Mutating an antibody Fv against sulfur carrier protein ThiS

Our target is the sulfur carrier protein ThiS from Bacteroidales: MQVFINDKSFECAPGTTLHEVLAANAIPTGNIAIAVDFNVIPRPDWGKTVLQDGSKIIVIKAVQGG

Our starting binder is an antibody Fv with a heavy and a light chain: VH: QITLKESGPTLVKPTQTLTLTCTFSGFSLSTDLILVSWIRQPPGKALEWLASILLNGQKANNPSLKSRLTVTKDTSKNQVVLTMTNMDPVDTATYYCARSDLVPYSTGYFDIWGQGTLVTVSS VL: DIQMTQSPSSLSTSVGDRVTITCRASQDISDYLAWYQQKPGKAPKLLIYAASSLQSGVASRFSGSGSGTDFTFTISSLQPEDVATYFCQQKRRYTWTFGQGTKLEIK

Computed backbone of the complex, before any changes:
């Protein structure tokens, strides 16, 4: 299935979680918030958030910038 | 107090480009986790989501209108701008800007709306 | 896109009556559903979010329930100021989609 991170397409297996797709693509996770289909997902929920085909993942830098 | 206000032309000829501006106060695009969206309502019909833009510049357009829509922000003026090309009489609607905050599990609920602006597309 | 179908399309009832409006999603949206009130010539007003949570400042006579594909909006005792069109909106997928609305009138 395909998912999108900041509008770039990535392929992953059905049942892949948000945590897994961030790790597989080496996305830095410090000082960020993540939205899936414009729904902000708290960090404790990343490992239990199962992605769907066409999920839009948005990486949002935190207010501290860094 | 948080407010949004739409501004732009109220009458547009077919084929022209519509540009609408949403001006907001009581929050800032540079410091708040805010999603600003454009939503329209043809007279007597359902609301239709057009486009959204996030503070980091991430945006999404309704796929059915994707090639016609551009959404941009100007953080120094607290403005979000919608551009819609090749206007047609079927695009006659009240155009709203609306916001949602990026609090977990509340994003995408439009809790504050502008008053709306009626745009008529006619010769 | 996820289609949202409301029932009924219009409703005429008396002050003090219980009002029930339903919304059905074309696919599972969990509890990612909102209810709005729109009076003529005005912008929509958010009443219910997350299917059942009452927005701050909204009267307690308004409520929502449901999960998955079937959702219900209720006004426990209709007041004259509740004359409006009511519609649902899903937020499960970023292409936000809205129900066609239910026009509520007083007999």
């Amino acid at each position: 299935m395909q998912v999108f991170i900041n509008d770039k397409s990535f392929e992953c297996a059905p049942g892949t979680t948000l945590h897994e797709v961030l790790a597989a693509n080496a996305i830095p996770t410090g000082n960020i918030a993540i939205a899936v289909d414009f729904n902000v997902i708290p960090r404790p929920d990343w490992g239990k958030t199962v992605l769907q085909d066409g999920s839009k993942i948005i990486v949002i830098k935190a207010v501290q910038g860094g | 107090q948080i407010t949004l206000k739409e501004s732009g032309p109220t009458l547009v000829k077919p084929t022209q480009t519509l540009t609408l501006t949403c001006t907001f106060s009581g929050f800032s695009l540079s410091t708040d986790l805010i999603l600003v969206s454009w939503i329209r309502q043809p007279p007597g019909k359902a609301l239709e989501w057009l486009a959204s833009i996030l503070l980091n510049g991430q945006k999404a357009n309704n796929p059915s209108l994707k090639s016609r829509l551009t959404v941009t922000k100007d953080t120094s003026k607290n403005q979000v701008v919608l551009t819609m090309t090749n206007m047609d009489p079927v695009d006659t609607a009240t155009y709203y800007c609306a916001r949602s905050d990026l609090v977990p599990y509340s994003t995408g609920y439009f809790d504050i709306w502008g008053q709306g602006t009626l745009v008529t597309v006619s010769s | 896109d996820i289609q949202m179908t409301q029932s009924p399309s219009s409703l005429s009832t008396s002050v003090g009556d219980r009002v029930t409006i339903t919304c059905r999603a074309s696919q599972d949206i969990s509890d990612y559903l909102a209810w709005y009130q729109q009076k003529p010539g005005k912008a929509p007003k958010l009443l219910i979010y997350a299917a059942s949570s009452l927005q701050s400042g909204v009267a307690s006579r308004f409520s929502g329930s449901g999960s998955g594909t079937d959702f219900t909006f209720t006004i426990s005792s209709l007041q004259p100021e509740d004359v409006a069109t009511y519609f649902c909106q899903q937020k499960r997928r970023y292409t936000w989609t809205f129900g066609q609305g239910t026009k509520l009138e007083i007999k």

Residues are numbered sequentially along each chain shown, without an antibody numbering scheme. Every structure and binding outcome here comes from a predictive model, and none is measured.

The site combines a target loop, running through Asp37, Phe38 and Asn39, with a strand carrying Lys56 and Ile58. At the start, heavy Leu35, Ala60 and Thr107 and light Tyr94 and Trp96 gather around target Phe38. Heavy Leu54 and Gln58 rest on the strand, while light Tyr32, Lys91 and Arg93 meet polar loop residues. Heavy Pro104 and Tyr105 reach target Pro42. Each candidate is made from the best design so far, which we call the parent sequence, and is compared with it.

1. We begin with heavy Thr31Val in CDR-H1, where the threonine has no stable contact with the target. The binder bearing this mutation is predicted to perform like the parent sequence, so we keep threonine. The valine, with a methyl in place of the hydroxyl, rests against target Val63. Apparently this small hydrophobic contact adds too little to matter.

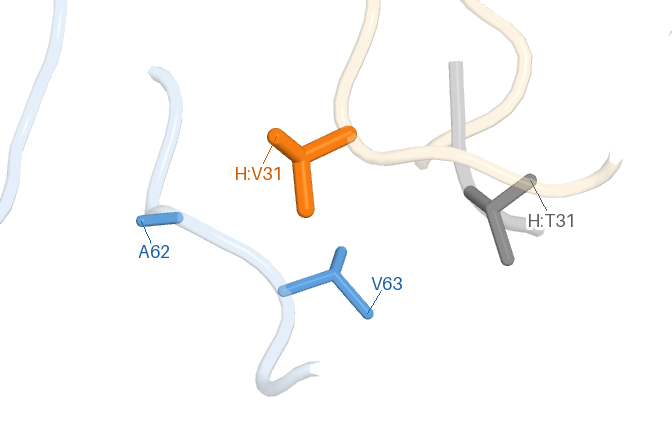
Heavy Thr31Val is shown with the old side chain in gray, the new one in orange, and target Ala62 and Val63 in blue. Only one of the repeated predictions is pictured each time, with dashes for its possible hydrogen bonds; the text goes by what most predictions agree on, which may be fewer bonds.

2. Next comes heavy Tyr105Lys in CDR-H3. The tyrosine lies against target Pro42 and hydrogen bonds to target Asp45. With this mutation, the binder is expected to bind more strongly, and the candidate becomes the parent sequence. Yet the lysine finds no lasting partner on the target, so its contacts do not explain the gain.

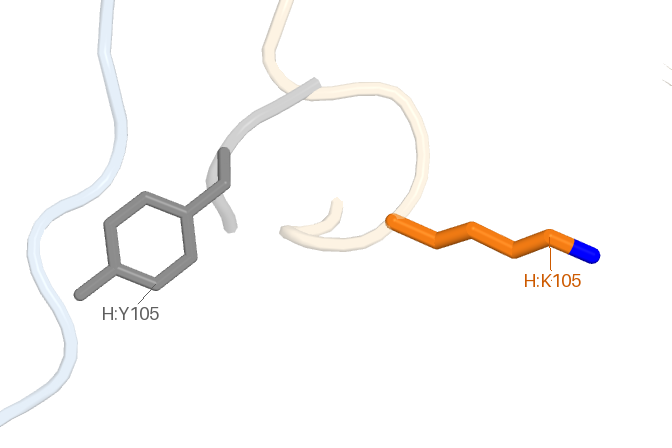
Heavy Tyr105Lys is shown with the old binder laid onto the new pose and no target residue near enough to draw.

3. One position back, heavy Pro104Phe replaces a proline that now sits against target Val40. Predicted affinity is diminished relative to the parent sequence, and proline stays. The phenylalanine makes no steady contact, although heavy Leu102 settles onto target Phe38. Proline restricts the backbone, so the mutation may cost a useful loop shape as well as the contact with target Val40.

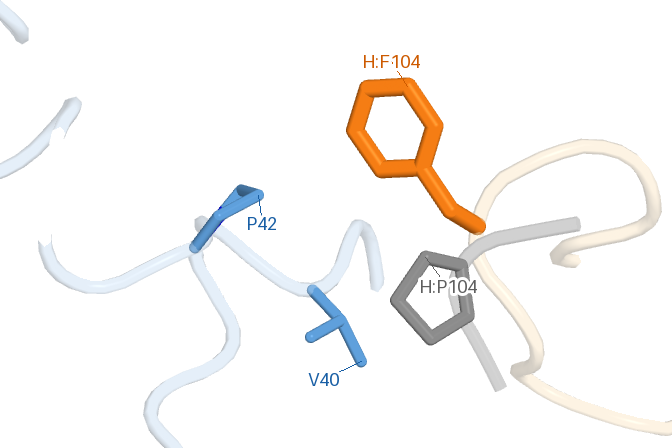
Heavy Pro104Phe is shown with target Val40 and Pro42.

4. In CDR-H2, heavy Leu54Val shortens a leucine that touches target Phe38 and Ile58. The binder bearing valine underperforms the parent sequence in the prediction and is set aside. The model cannot place it on the target with confidence, so we have no new contacts to read. Plausibly, it takes the reach of leucine to span these hydrophobic side chains of loop and strand.

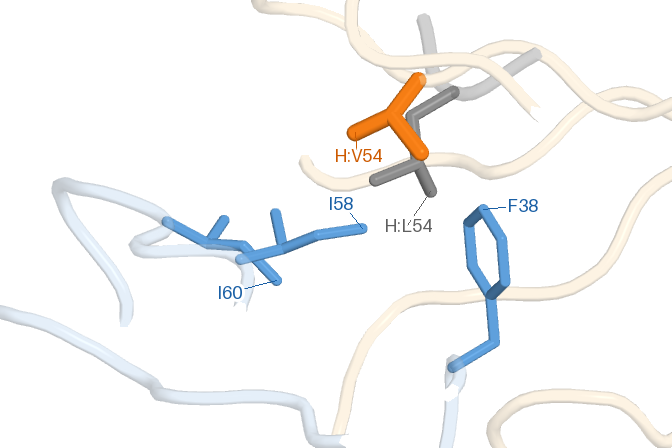
Heavy Leu54Val is shown with target Phe38, Ile58 and Ile60.

5. Heavy Leu35Val makes the same substitution in CDR-H1, at a leucine that presses on target Phe38. If we make this change, the binder is predicted to bind less strongly, so leucine remains. No reliable arrangement of the complex emerges. Valine is still hydrophobic, but it is shorter and branches closer to the backbone, which may leave a gap beside the target's aromatic ring.

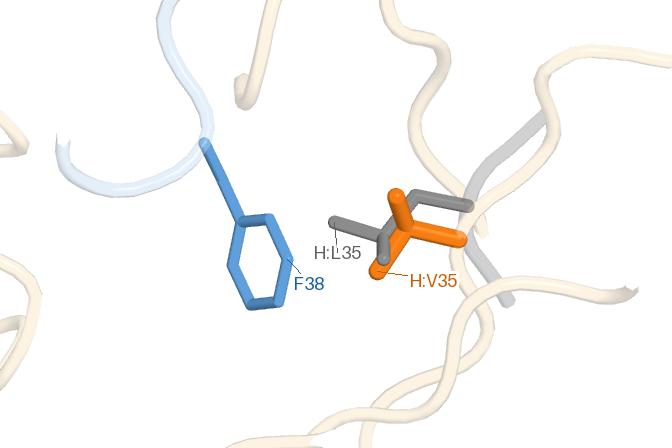
Heavy Leu35Val is shown with target Phe38.

6. Back in CDR-H3, heavy Leu102Ile changes a residue that only grazes target Phe38 and Val40. Computed affinity falls below that of the parent sequence, and we keep leucine. The isoleucine does pack against target Val40, so a closer local contact need not make a better design. Its different branching may suit this version of the loop poorly, but the contacts alone give no explanation.

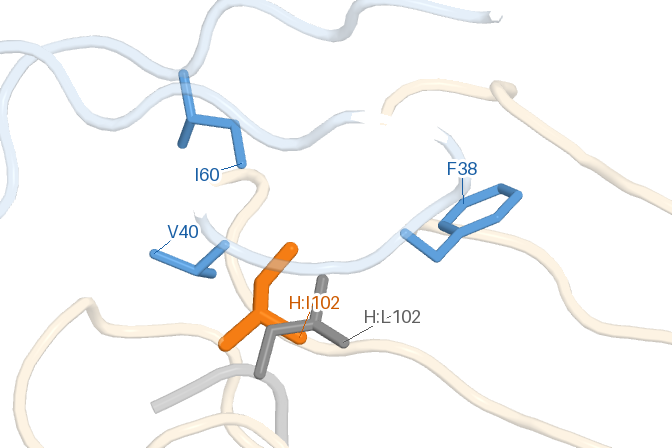
Heavy Leu102Ile is shown with target Phe38, Val40 and Ile60.

7. We cross to CDR-L3 for light Lys91Arg. The lysine hydrogen bonds to the backbone of target Phe38, and to target Asn39 through both its side chain and its own backbone. The binder bearing arginine is predicted to underperform the parent sequence and is dropped. Its placement on the target is uncertain. Since the positive charge is preserved, the likely problem is geometry: a broad, flat guanidinium group may not fit where lysine's compact amino group does.

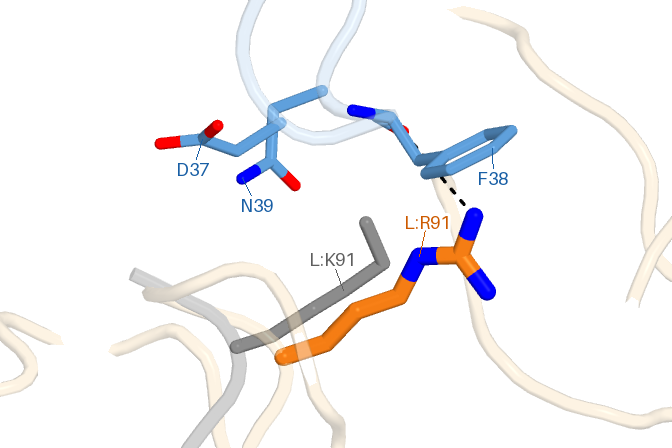
Light Lys91Arg is shown with target Asp37, Phe38 and Asn39.

8. Heavy Ser30Thr adds a methyl group to a CDR-H1 serine that has no regular partner on the target. So mutated, the binder is expected to bind about as strongly, and the parent sequence stands. The threonine merely brushes target Val63, probably too lightly to make a difference.

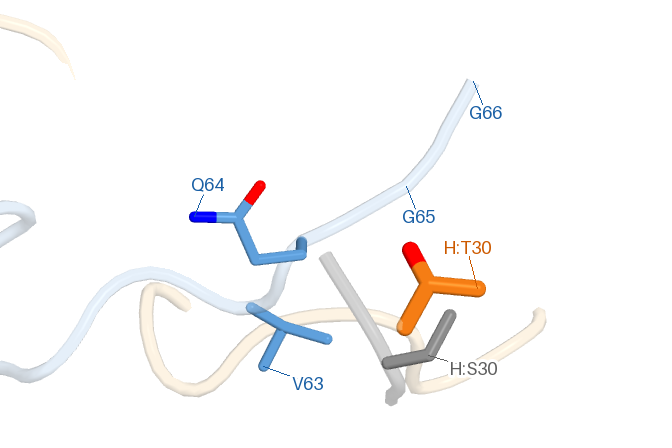
Heavy Ser30Thr is shown with target Val63, Gln64, Gly65 and Gly66.

9. Now consider heavy Asn56Trp in CDR-H2, where the asparagine makes glancing contact with target Val59 and Ile60. Modelled affinity is diminished versus the parent sequence, so asparagine stays. The prediction settles on no dependable binding position. Hydrophobic neighbors do not guarantee room for an indole ring, and the bulk of tryptophan may crowd the strand or distort the binder's loop.

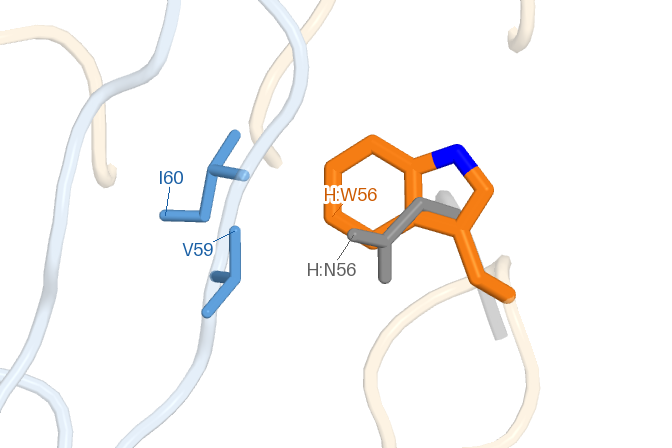
Heavy Asn56Trp is shown with target Val59 and Ile60.

10. Heavy Leu29Phe enlarges a CDR-H1 residue that makes no sustained contact with the target. The binder bearing it is computed to perform like the parent sequence, which we retain. The phenylalanine does not engage the target either. Elsewhere, light Lys91 gains packing against target Asn39, with no evident benefit.

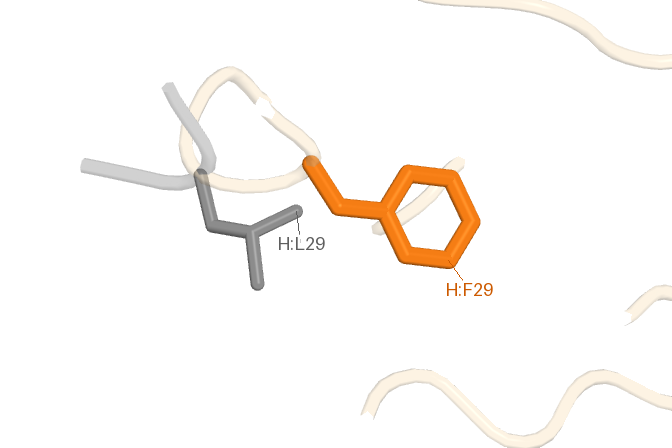
Heavy Leu29Phe is shown with no target residue close enough to draw.

11. In CDR-L3, light Tyr94Leu replaces a tyrosine that lies against target Asp37 and Phe38. With leucine here, the binder is predicted to bind more strongly, and we carry the mutation forward alongside heavy Tyr105Lys. The leucine keeps the same packing partners, and its backbone now hydrogen bonds to target Asp37. Meanwhile, light Arg93 loses its salt bridge to that aspartate. A smaller hydrophobic side chain may let the backbone approach the target loop more closely, an exchange that seems worth the lost salt bridge.

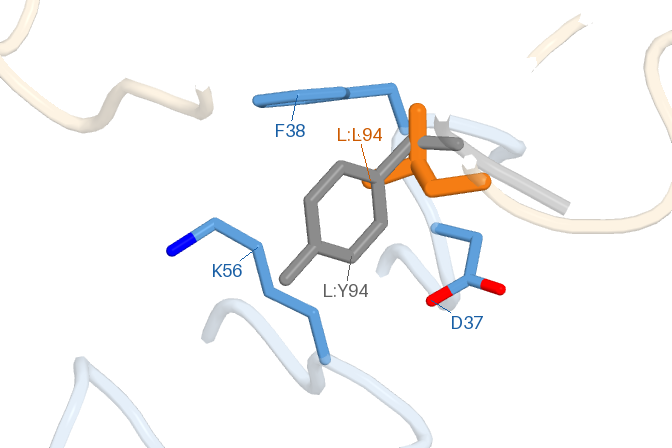
Light Tyr94Leu is shown with target Asp37, Phe38 and Lys56.

12. Next door, light Arg93Glu reverses a charge. The arginine lies along target Gln52 and hydrogen bonds to it and to the backbone of target Asp53. Predicted affinity drops far below that of the parent sequence, and arginine is kept. The glutamate only skims target Asp37 and Gln52, and the hydrogen bonds are gone. It is shorter than arginine and cannot stand in as a donor, and its negative charge is probably unwelcome near the target's aspartates.

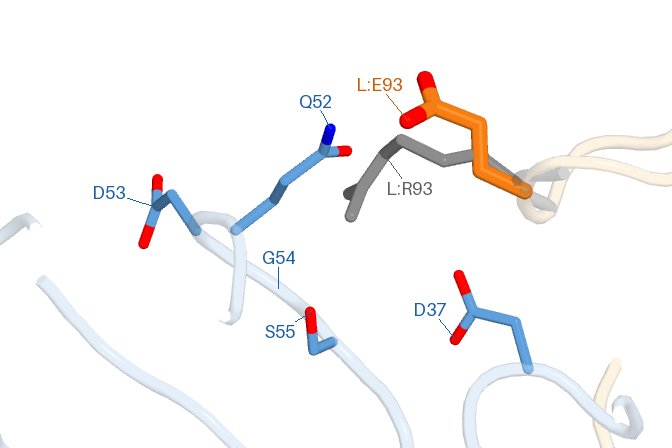
Light Arg93Glu is shown with target Asp37, Gln52, Asp53, Gly54 and Ser55.

13. Light Tyr32Ile, in CDR-L1, changes a tyrosine that leans on target Asn39. The binder bearing isoleucine is modelled as underperforming the parent sequence, so tyrosine remains. The isoleucine has no stable contact, and the changes spread. The backbones of heavy Lys59, light Lys91 and light Leu94 lose their hydrogen bonds to target Lys56, Asn39 and Asp37, respectively. In exchange, heavy Leu102 packs against target Val40, heavy Pro104 meets target Pro42, and light Lys91 bonds to the backbone of target Asp37. This suggests that the tyrosine helps set how the whole binder sits.

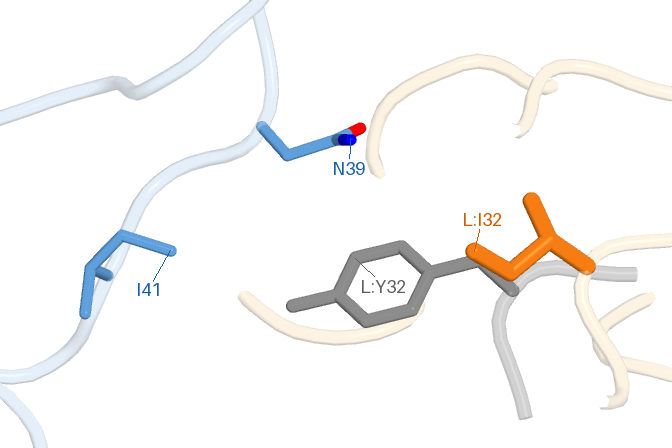
Light Tyr32Ile is shown with target Asn39 and Ile41.

14. Light Leu94Asp revisits the leucine that touches target Asp37 and Phe38 and bonds to the former through its backbone. With aspartate here, the binder is expected to bind far less strongly, and we keep leucine. The model finds no trustworthy pose. Tyrosine and leucine both offer nonpolar surface to target Phe38, whereas aspartate offers little and probably repels target Asp37.

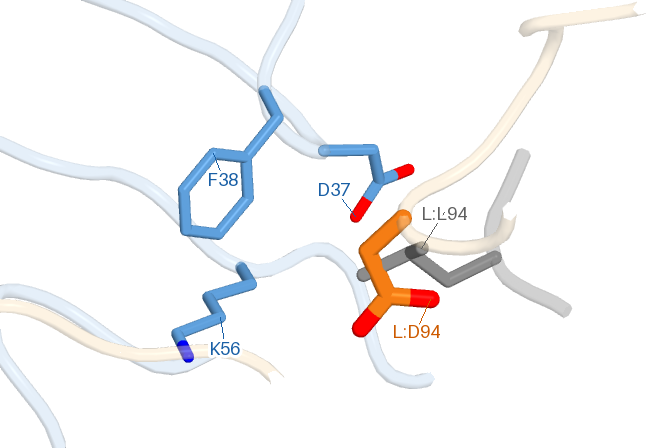
Light Leu94Asp is shown with target Asp37, Phe38 and Lys56.

15. Heavy Val103Gly removes a CDR-H3 side chain that has no persistent contact with the target. Computed affinity improves over the parent sequence, and this candidate takes its place. The glycine makes no steady contact either, so direct interactions do not account for the result. Its backbone freedom might let the loop settle more comfortably, though that is conjecture.

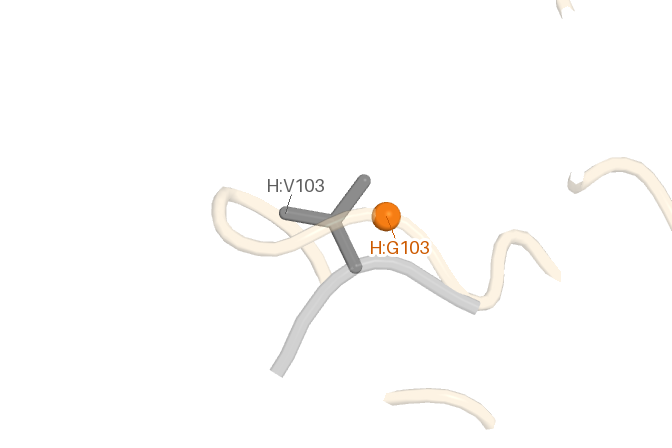
Heavy Val103Gly is shown with no target residue near enough to draw.

16. In CDR-H2, heavy Gln58Ala trims a glutamine that touches target Asn6 and Ile58 and hydrogen bonds to target Lys56. The binder bearing alanine is predicted to perform like the parent sequence, so glutamine stays. The alanine keeps only the contact with target Ile58, while heavy Asp32 comes to rest on target Val63. Either the glutamine's polar end contributes little, or the new contact offsets its loss.

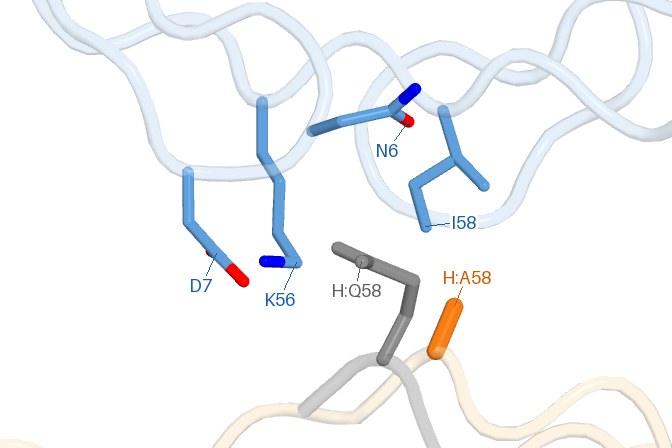
Heavy Gln58Ala is shown with target Asn6, Asp7, Lys56 and Ile58.

17. We return to heavy Leu102Ile, now in a parent sequence where the leucine packs against target Phe38. With this mutation, the binder is expected to bind about as strongly, and leucine is retained. The isoleucine contacts target Val40 instead, and light Lys91 loses its hydrogen bond to the backbone of target Phe38. The same mutation is unfavorable in candidate 6, so its effect appears to depend on context. Light Tyr94Leu and heavy Val103Gly have both arrived since then, and we cannot assign the difference to either alone.

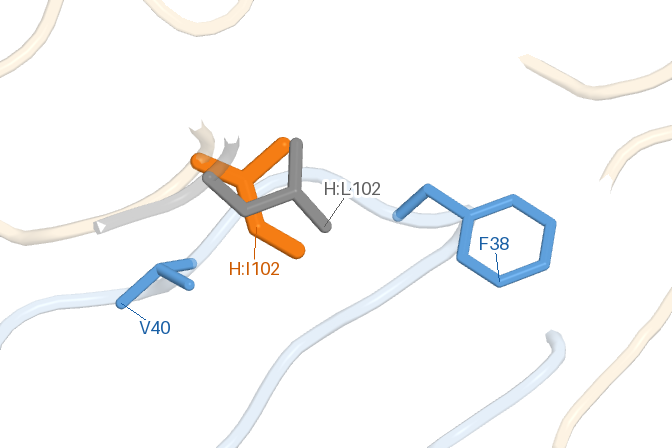
Heavy Leu102Ile is shown with target Phe38 and Val40.

The best design overall is candidate 15, which carries heavy Val103Gly + heavy Tyr105Lys + light Tyr94Leu. It is predicted to bind far better than the starting Fv, with moderate confidence in the modelled interface.

Here is its sequence: VH: QITLKESGPTLVKPTQTLTLTCTFSGFSLSTDLILVSWIRQPPGKALEWLASILLNGQKANNPSLKSRLTVTKDTSKNQVVLTMTNMDPVDTATYYCARSDLGPKSTGYFDIWGQGTLVTVSS VL: DIQMTQSPSSLSTSVGDRVTITCRASQDISDYLAWYQQKPGKAPKLLIYAASSLQSGVASRFSGSGSGTDFTFTISSLQPEDVATYFCQQKRRLTWTFGQGTKLEIK

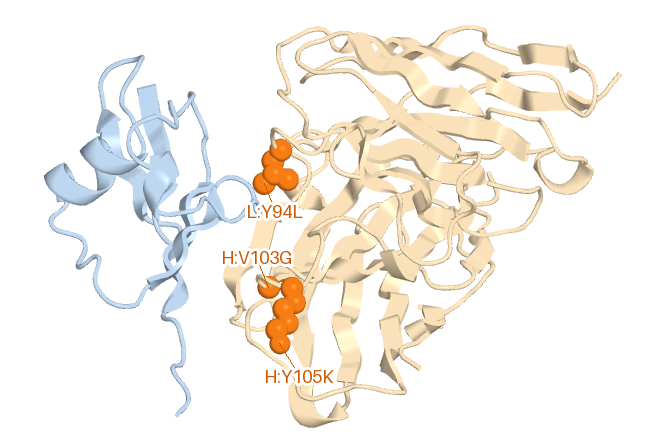
The whole final complex is shown with the target in pale blue, the binder in pale orange, and the side chains that differ from the start as orange spheres.

So what does this target want from a binder? The predictions favor a hydrophobic enclosure for target Phe38, formed here by heavy Leu35, Ala60 and Leu102 and light Leu94 and Trp96, with heavy Ser52 alongside. On the strand, heavy Leu54 covers target Ile58, heavy Leu33 meets target Ile60, and the backbone of heavy Lys59 bonds to target Lys56. Leucine is preferred to valine at heavy 35 and 54. At light 94, it is preferred to tyrosine and greatly preferred to aspartate.

Around that core, the predictions favor particular polar partners: a tyrosine at light 32 against target Asn39, a lysine at light 91 bonding to the same loop, and an arginine at light 93 reaching target Gln52 and Asp53. In CDR-H3 they favor glycine, proline and lysine at heavy 103 to 105, although none holds the target steadily in the final model. Heavy 29, 30, 31 and 58 tolerate the mutations tried, without gain.

The changes to avoid, on these predictions, are above all acidic side chains at light 93 and 94, near target Asp37. The others are shortening the leucines at heavy 35 and 54, placing large aromatics at heavy 56 or 104, and substituting isoleucine for light Tyr32 or arginine for light Lys91.